The target is ribosome-binding factor A from Sulfurimonas sp.

Target sequence (residues cited without a prefix): MTEAQIKLKRTESVLLELVPKALGQMNDKRLHELDILEVKCSRGKSDAKVYINPHQLKEQEKRDYLKLLRKARPIVETFCLKDQGWYRCPTFTFEFDEQLEKSKNIDDLFSKIAKRNKDEEEA

Starting antibody Fv (heavy chain H:, light chain L:, each numbered sequentially): VH: EVQLVESGAEVKKPGSSVKVSCMASGGTLSKYYVSWVRQAPGQGLEWMGGIIIKVGYTNYAQKFQGRVTITADASTSTVYMELSSLRSEDTAVYYCARDLKPVGPPGGGYGMDVWGQGTTVTVSS VL: QSALTQPASLSGSPGQSITISCSGSSSDVVGLDHVSWYQQHPGKAPKLIIYDVSKRPSGVSDRLSGSKSGTTASLTISGLQAEDEADYYCSSLDYDLNLVFGGGTKLTVL

Predicted complex (target, then binder):
Amino acid sequence: MTEAQIKLKRTESVLLELVPKALGQMNDKRLHELDILEVKCSRGKSDAKVYINPHQLKEQEKRDYLKLLRKARPIVETFCLKDQGWYRCPTFTFEFDEQLEKSKNIDDLFSKIAKRNKDEEEA
Amino acid sequence: EVQLVESGAEVKKPGSSVKVSCMASGGTLSKYYVSWVRQAPGQGLEWMGGIIIKVGYTNYAQKFQGRVTITADASTSTVYMELSSLRSEDTAVYYCARDLKPVGPPGGGYGMDVWGQGTTVTVSS
Amino acid sequence: QSALTQPASLSGSPGQSITISCSGSSSDVVGLDHVSWYQQHPGKAPKLIIYDVSKRPSGVSDRLSGSKSGTTASLTISGLQAEDEADYYCSSLDYDLNLVFGGGTKLTVL
């Protein structure tokens, strides 16, 4: 793994820790319940995609949460700046992880057939 | 059209401090990142640090950490840079500059689109 | 010594095109998605001419264009004029998200 790749993964890990903290400090309790699964930065760190667990949300609920997150975005970005001392924070985009939703349905099927098993997918 | 006007030239002795001001007219600084950039004679541009007044955020380049302090007065749309423990190698032109992207709205990009005229600081023994 | 390397000087004739390079190492700068370019005439403050690799601020001539390929960003000036004689700086972020400037390029129009 190159030095650049290591630094990018460190930034992603830092943001994965900070984004939930920032959301948890806001007054709107709906933001506190979001499960942040992953943060993926662009190679230039100009953008960061924040993936959220879609867990049983209806499509309208997902749209409503995304509207709320877009309004919260500057506050989340400012929180990360203050914590890290950066010149610029990556611009956040919030998405529900549709691949996890698909994957969870498959895991639920395996759970019903066999308990106590590893369903390991390499990242 | 927004303009940035800096304070006048300074001549300082080694070991002293200098405080340069940068005042906006025709626009606002409060929600923008405002940077201080210096340029020693015959040299390139060097970023020193910056401030976002509205959210109370400052940050400094590691080289200047501990010697530079950036403050602001929102009521007068003025940003200040104070550099302490001056040495001869601090002789430079000091610019303030506003980044084109405000904090808040999505979109936009990075770049310092409005610059002050520069303040010459001479540190002579 | 800068993490962004520019040629120290370049020259071109009026009417020609010239390209100024800005190269980052893969370990020192992020992927050049936020490259900006500044033009500085003697005794004047820098002027932003390109941001986000290829975008021009309002009032900047379309003779100036920016691009990138790999770890190199480029500023191209077509139809060179005497007024293009200036110092040019690229800028981007390092991997710690700090602002860095290239060392600058003196462009002479002969």

All structures and binding outcomes here are predictions, with no experiment behind them.

## Step 1: H:Y33W

H:Y33, in CDR-H1, rests against Y87 in a target loop. The effect of H:Y33W on predicted target engagement is a large reduction from the parent, the best design so far, which is kept. The variant cannot be placed reliably on the target. Tryptophan is still aromatic, so the likely problem is fitting its larger ring beside Y87.

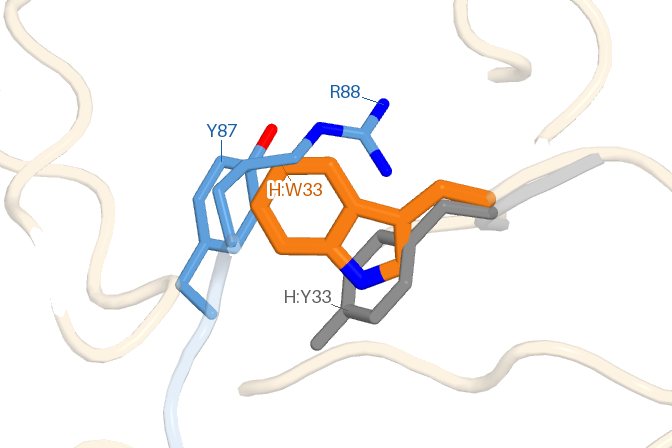
H:Y33W overlaid on the parent's pose near Y87 and R88, with the old side chain gray, the new one orange and target residues blue. Dashes in these pictures mark polar contacts in a single prediction; the text follows the consensus of the predictions, so the two can differ.

## Step 2: L:S26P and L:L99V

L:S26 in CDR-L1 only grazes A4, while L:L99 in CDR-L3 lies against Y87. With L:S26P and L:L99V, the binder ends up with much worse predicted binding, and both are dropped. No dependable pose emerges. Proline may distort CDR-L1, or the shorter valine may leave a gap beside Y87.

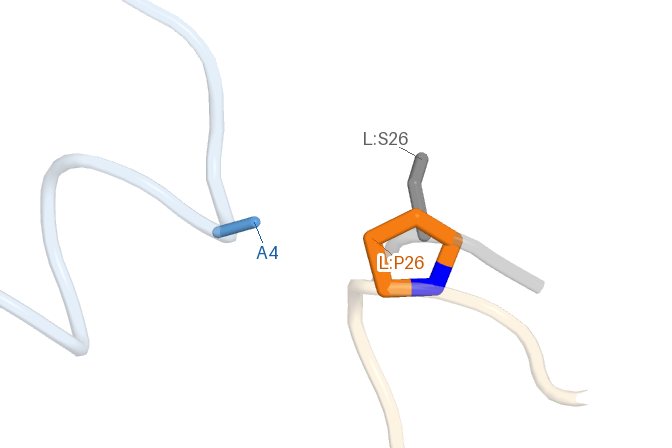
L:S26P overlaid on the parent's pose near A4.

## Step 3: H:Y57F and L:Y95L

H:Y57 in CDR-H2 hydrogen-bonds to the backbone of L81 and W86 and leans on L81, K82 and G85. L:Y95 in CDR-L3 contacts A4, K7 and K45, with a backbone hydrogen bond to K45. Where both mutations are made, predicted affinity falls sharply, and the parent stands. The binding mode becomes uncertain. Losing the H:Y57 hydroxyl or the broad L:Y95 ring could each explain this.

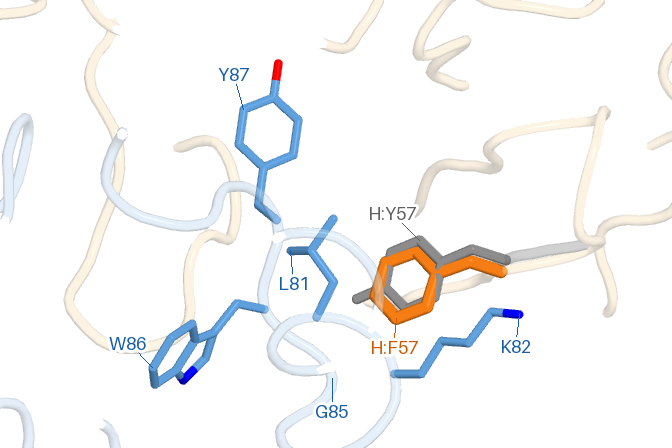
H:Y57F overlaid on the parent's pose near L81, K82, G85, W86 and Y87.

## Step 4: H:D99N and L:S26Q

H:D99 in CDR-H3 forms a hydrogen bond with Y87 and a salt bridge with R88, whereas L:S26 just brushes A4. After H:D99N and L:S26Q, predicted affinity is much lower, so neither is kept. The model finds no convincing placement. Asparagine preserves aspartate's shape but lacks the charge that pairs with R88, making it the stronger suspect, though its effect is not isolated.

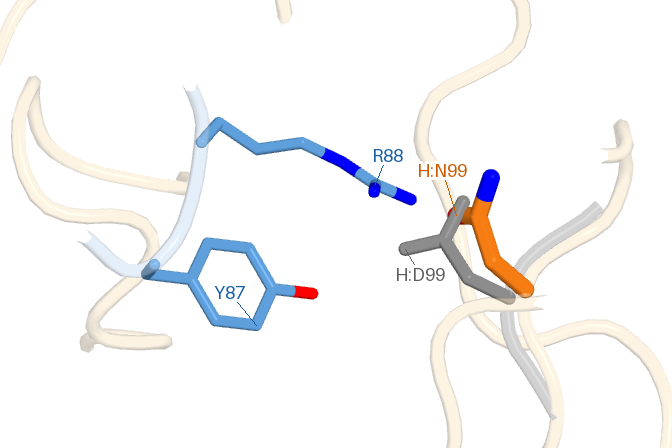
H:D99N overlaid on the parent's pose near Y87 and R88.

## Step 5: L:D96W and L:L97W

In CDR-L3, L:D96 makes glancing contact with W86. L:L97 nestles against K45, W86 and P90 and shares a backbone-to-backbone hydrogen bond with Y87. L:D96W with L:L97W is predicted to leave the binder holding the target less tightly, and the pair is discarded. The pose is unresolved. Adjacent tryptophans may be too bulky for a loop that must approach the target's backbone closely.

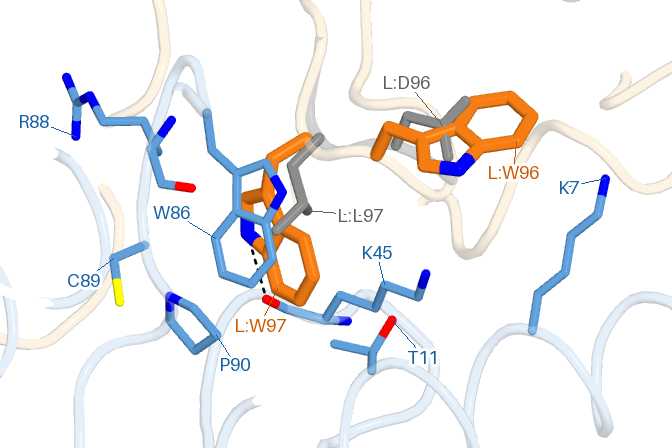
L:L97W and L:D96W with K7, T11, K45, W86, R88, C89 and P90.

## Step 6: H:Y57Q and L:L99W

H:Y57 lies along L81, K82 and G85 and hydrogen-bonds to the target's backbone, while L:L99 flanks Y87. Under H:Y57Q and L:L99W, predicted engagement is greatly reduced, and the parent is retained. No trustworthy complex results. Glutamine can hydrogen-bond but lacks tyrosine's reach and flat face, and tryptophan may crowd Y87. Either could be responsible.

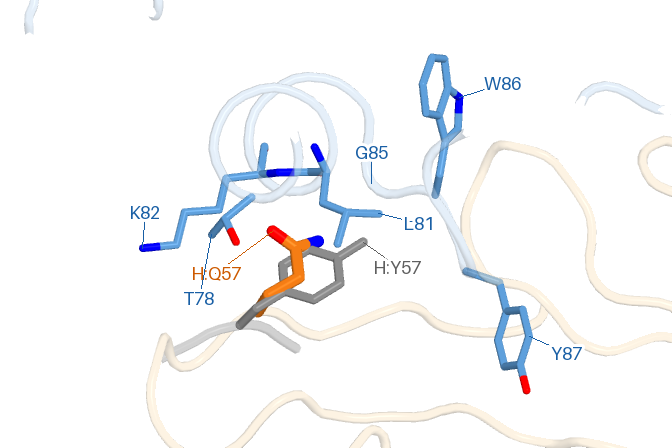
H:Y57Q overlaid on the parent's pose near T78, L81, K82, G85, W86 and Y87.

## Step 7: L:L97F

L:L97 sits among K45, W86 and P90, its backbone bonded to that of Y87. With L:L97F alone, the binder is predicted to bind about as well as before, and leucine stays. Phenylalanine preserves all these contacts and also reaches T11. The site appears to accept a somewhat larger hydrophobic group without rewarding the extra contact.

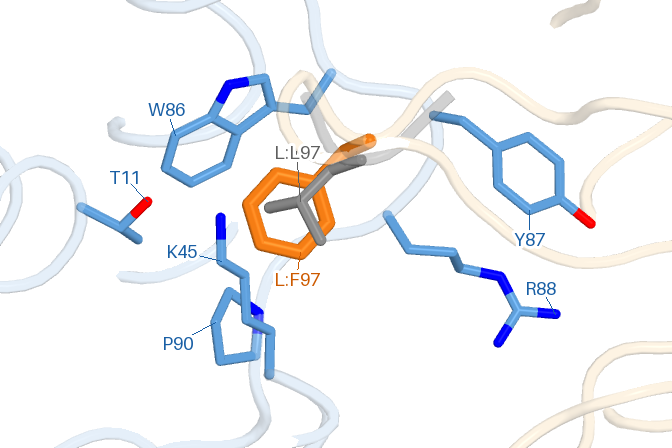
L:L97F with T11, K45, W86, Y87, R88 and P90.

## Step 8: H:G104F and L:L97I

H:G104 in CDR-H3 skims the helical residue P74, and L:L97 contacts K45, W86, Y87 and P90. Where H:G104F and L:L97I are made, predicted affinity climbs, and this design becomes the parent. H:F104 now rests on P74, H:P106 gains contact with E77, and L:I97 keeps the interactions leucine had. Aromatic rings pair well with proline, so H:F104 is the more plausible source of the gain, but neither mutation is tested alone.

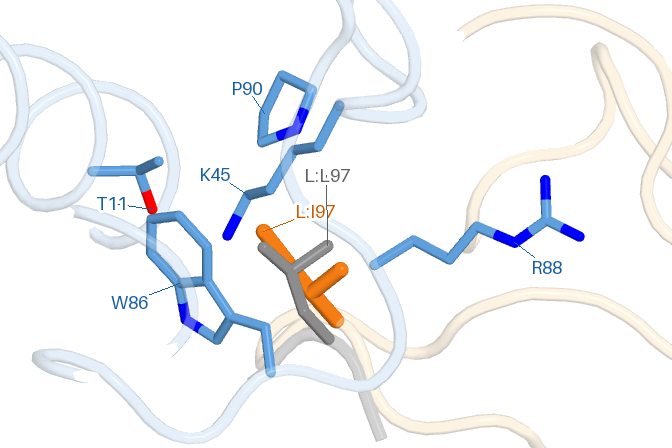
L:L97I with T11, K45, W86, R88 and P90.

## Step 9: H:Y110K and L:L93T

H:Y110 in CDR-H3 lies against Y87 and R88, and L:L93 in CDR-L3 also touches Y87. After H:Y110K and L:L93T, predicted affinity is far lower, and both are rejected. The variant has no well-defined pose. Lysine brings positive charge near R88, and threonine offers Y87 less hydrophobic surface, so both plausibly weaken the grip on this loop.

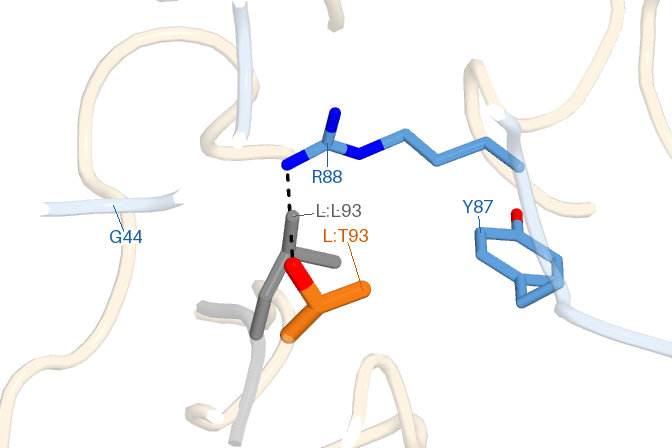
L:L93T with G44, Y87 and R88.

## Step 10: L:Y95F and L:I97F

In this parent, L:Y95 contacts A4 and K7 and hydrogen-bonds through its backbone to K45. L:I97 meets K45, W86, Y87 and P90. L:Y95F with L:I97F is expected to leave the binder attached less tightly, so the parent is unchanged.

Both backbone hydrogen bonds survive. L:F95 adds packing with K45, L:F97 adds T11 and R88, and H:F104 reaches T78, so the contacts do not explain the loss. The tyrosine hydroxyl may matter, or isoleucine may fit better than phenylalanine.

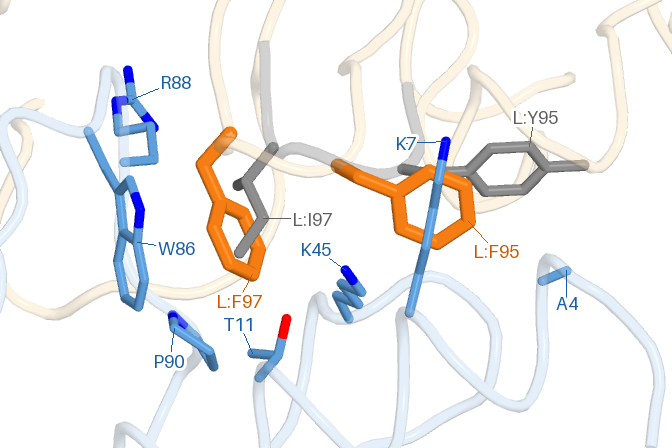
L:I97F and L:Y95F with A4, K7, T11, K45, W86, R88 and P90.

## Step 11: H:Y57W and L:S27T

H:Y57 now hydrogen-bonds to the backbone of L81, G85 and W86 while still leaning on L81, K82 and G85. L:S27 in CDR-L1 has no consistent target contact in this parent. The effect of H:Y57W and L:S27T on predicted engagement is a steep drop, and neither is carried forward. The pose cannot be established. Tryptophan is the likelier cause, since its bulkier ring cannot place a polar group where tyrosine does.

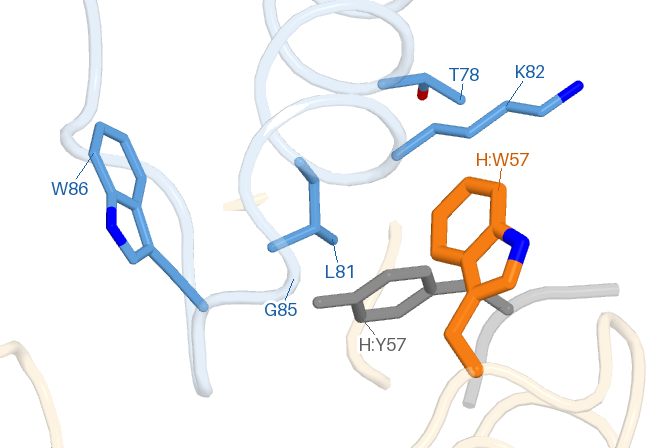
H:Y57W with T78, L81, K82, G85 and W86.

## Step 12: L:D33E

L:D33 in CDR-L1 makes no lasting contact with the target. With L:D33E, the binder ends up binding better in the prediction and becomes the new parent. Glutamate reaches R43 and G44, and neighboring L:H34 also meets G44, although H:P106 loses E77. The extra methylene probably lets the side chain span the gap to this loop, bringing negative charge toward R43.

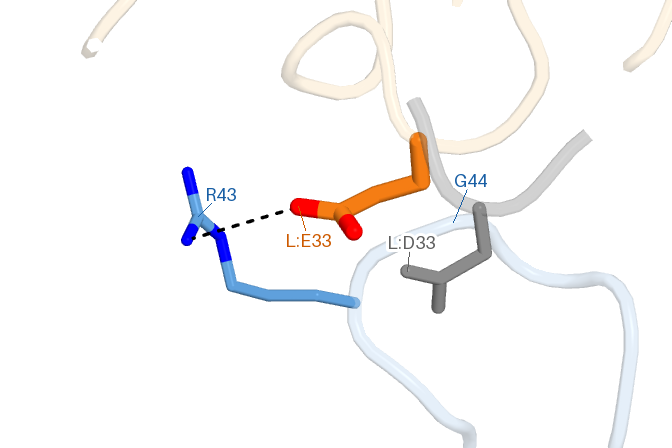
L:D33E with R43 and G44.

## Step 13: H:K54V and H:P105A

Neither H:K54 in CDR-H2 nor H:P105 in CDR-H3 contacts the target consistently. Where H:K54V and H:P105A are made, predicted affinity climbs steeply, and both pass into the parent.

H:V54 still has no regular contact, and H:A105 only brushes T91. However, H:F104 gains a backbone hydrogen bond to R73 and packing with E77. Meanwhile H:P106 loses T91, and L:V30 and L:Y95 lose their packing with K45. Removing proline may let CDR-H3 settle against the helix, and removing lysine may ease repulsion from a basic target surface. Their contributions cannot be separated.

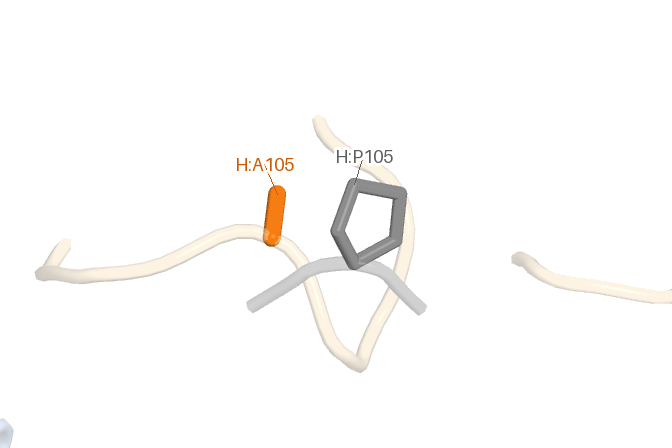
H:P105A, with no target residue close enough to be drawn.

## Step 14: H:Y33D

H:Y33 still rests against Y87. After H:Y33D, predicted affinity is much lower, and tyrosine stays. Aspartate makes no stable target contact, and the pose shifts. Hydrogen bonds are lost from H:Y57 to L81, H:N59 to W86 and H:D99 to Y87. Together with the tryptophan result, this suggests that a ring of tyrosine's size helps align the neighboring polar interactions.

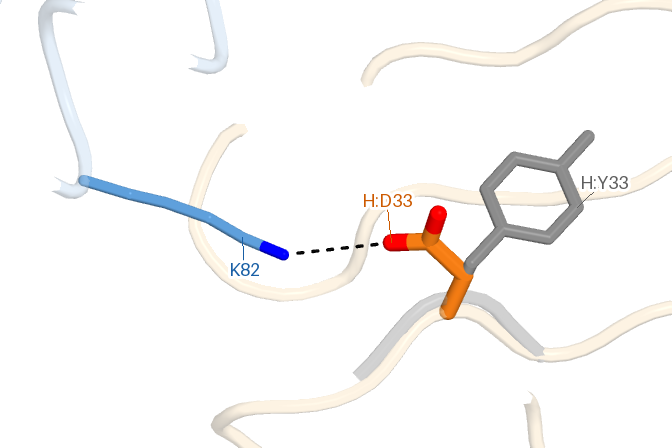
H:Y33D near K82, with the parent overlaid on the variant's pose.

## Step 15: H:G107V

H:G107 in CDR-H3 lightly touches S46, D47 and T91. H:G107V is predicted to leave the binder holding the target less tightly, and glycine is kept. Valine has no persistent contact. L:V30 gains G44 and K45, but H:Y57 and H:N59 lose their hydrogen bonds to the backbone of L81 and G85, respectively. The loop may need glycine's small size or flexibility to seat the rest of the interface.

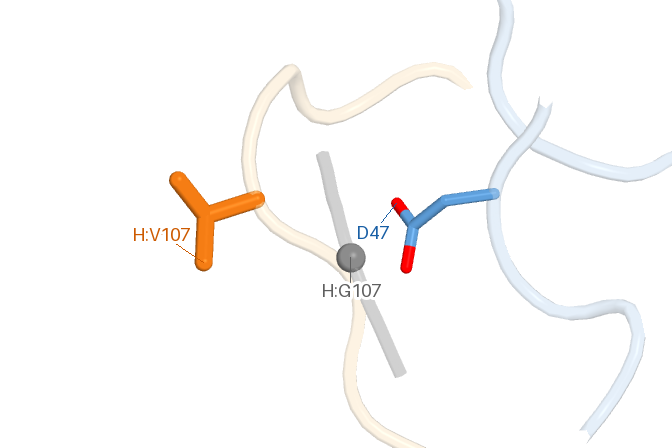
H:G107V with D47.

## Step 16: H:Y57F and L:N98S

H:Y57 hydrogen-bonds to the backbone of L81, G85 and W86, while L:N98 in CDR-L3 grazes G85 and Y87. Under H:Y57F and L:N98S, predicted engagement is greatly reduced, and the parent holds. H:F57 still lies against L81, K82 and G85 but makes none of the hydrogen bonds, and L:S98 only skims Y87. This points to the missing hydroxyl, although L:N98S may contribute.

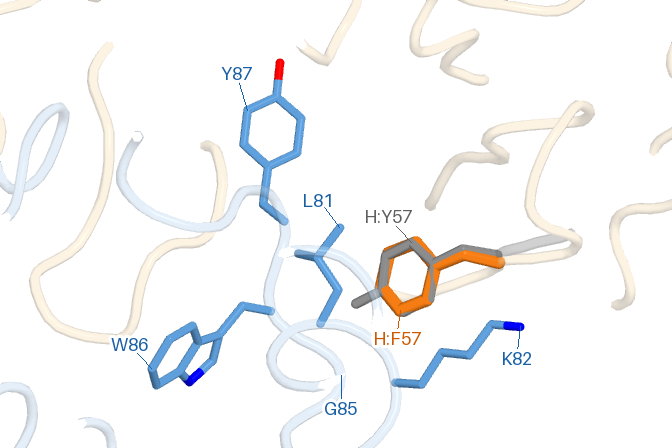
H:Y57F with L81, K82, G85, W86 and Y87.

## Step 17: H:D99Y and H:G107L

H:D99 bonds to Y87 and pairs with R88, and H:G107 passes close to S46, D47 and T91. With H:D99Y and H:G107L, the binder ends up with far worse predicted binding, and both are dropped. No reliable pose is found. Tyrosine removes the charge facing R88, and leucine adds bulk where valine was already unfavorable, so both may contribute.

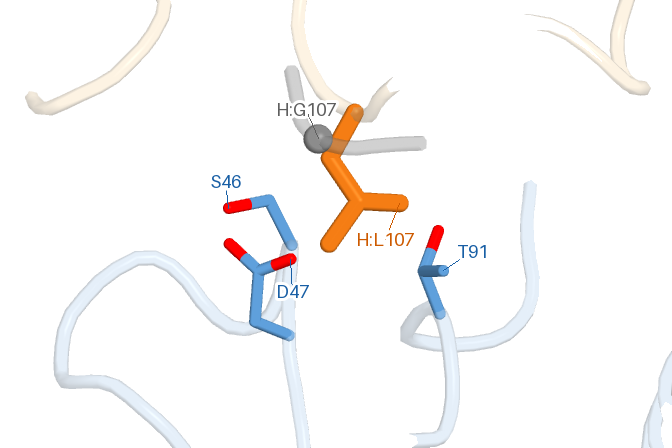
H:G107L overlaid on the parent's pose near S46, D47 and T91.

## The resulting design

The best design is the one from step 13, carrying H:K54V, H:G104F, H:P105A, L:D33E and L:L97I. Its interface is modelled with confidence, and its predicted binding is far better than that of the starting Fv.

Final sequence: VH: EVQLVESGAEVKKPGSSVKVSCMASGGTLSKYYVSWVRQAPGQGLEWMGGIIIVVGYTNYAQKFQGRVTITADASTSTVYMELSSLRSEDTAVYYCARDLKPVFAPGGGYGMDVWGQGTTVTVSS VL: QSALTQPASLSGSPGQSITISCSGSSSDVVGLEHVSWYQQHPGKAPKLIIYDVSKRPSGVSDRLSGSKSGTTASLTISGLQAEDEADYYCSSLDYDINLVFGGGTKLTVL

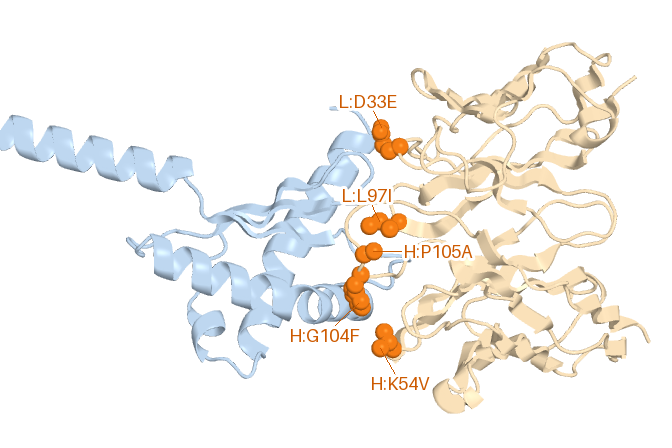
The final complex, with the target pale blue, the binder pale orange and side chains that differ from the start as orange spheres.

## What this target wants

The predictions favor preserving the grip on the G85–R88 loop. Y87 is surrounded by the aromatic H:Y33 and H:Y110 and the aliphatic L:L93 and L:L99. H:D99 supplies a hydrogen bond to Y87 and a negative charge for R88. The target's backbone is held by H:Y57 at L81, G85 and W86, and by H:N59 at G85 and W86. A hydrophobic residue of moderate size suits L:97, whose backbone bonds to Y87.

The predicted gains lie around this core. They favor a glutamate at L:33, which forms a salt bridge with R43 in the final model. They also favor designs with phenylalanine at H:104 against P74 and E77, and with H:A105 and H:V54, although these arrive in paired mutations. L:Y95 against A4 and K7 and L:H34 at S46 are worth retaining.

The predictions disfavor tryptophan or aspartate at H:33 and added bulk at H:107. Every variant replacing H:Y57 or H:D99 also fares far worse, though always alongside a second mutation. Extra contacts alone do not reliably improve predicted binding, so the favored approach is to extend the edges of the interface while keeping its central hydrogen bonds and salt bridge intact.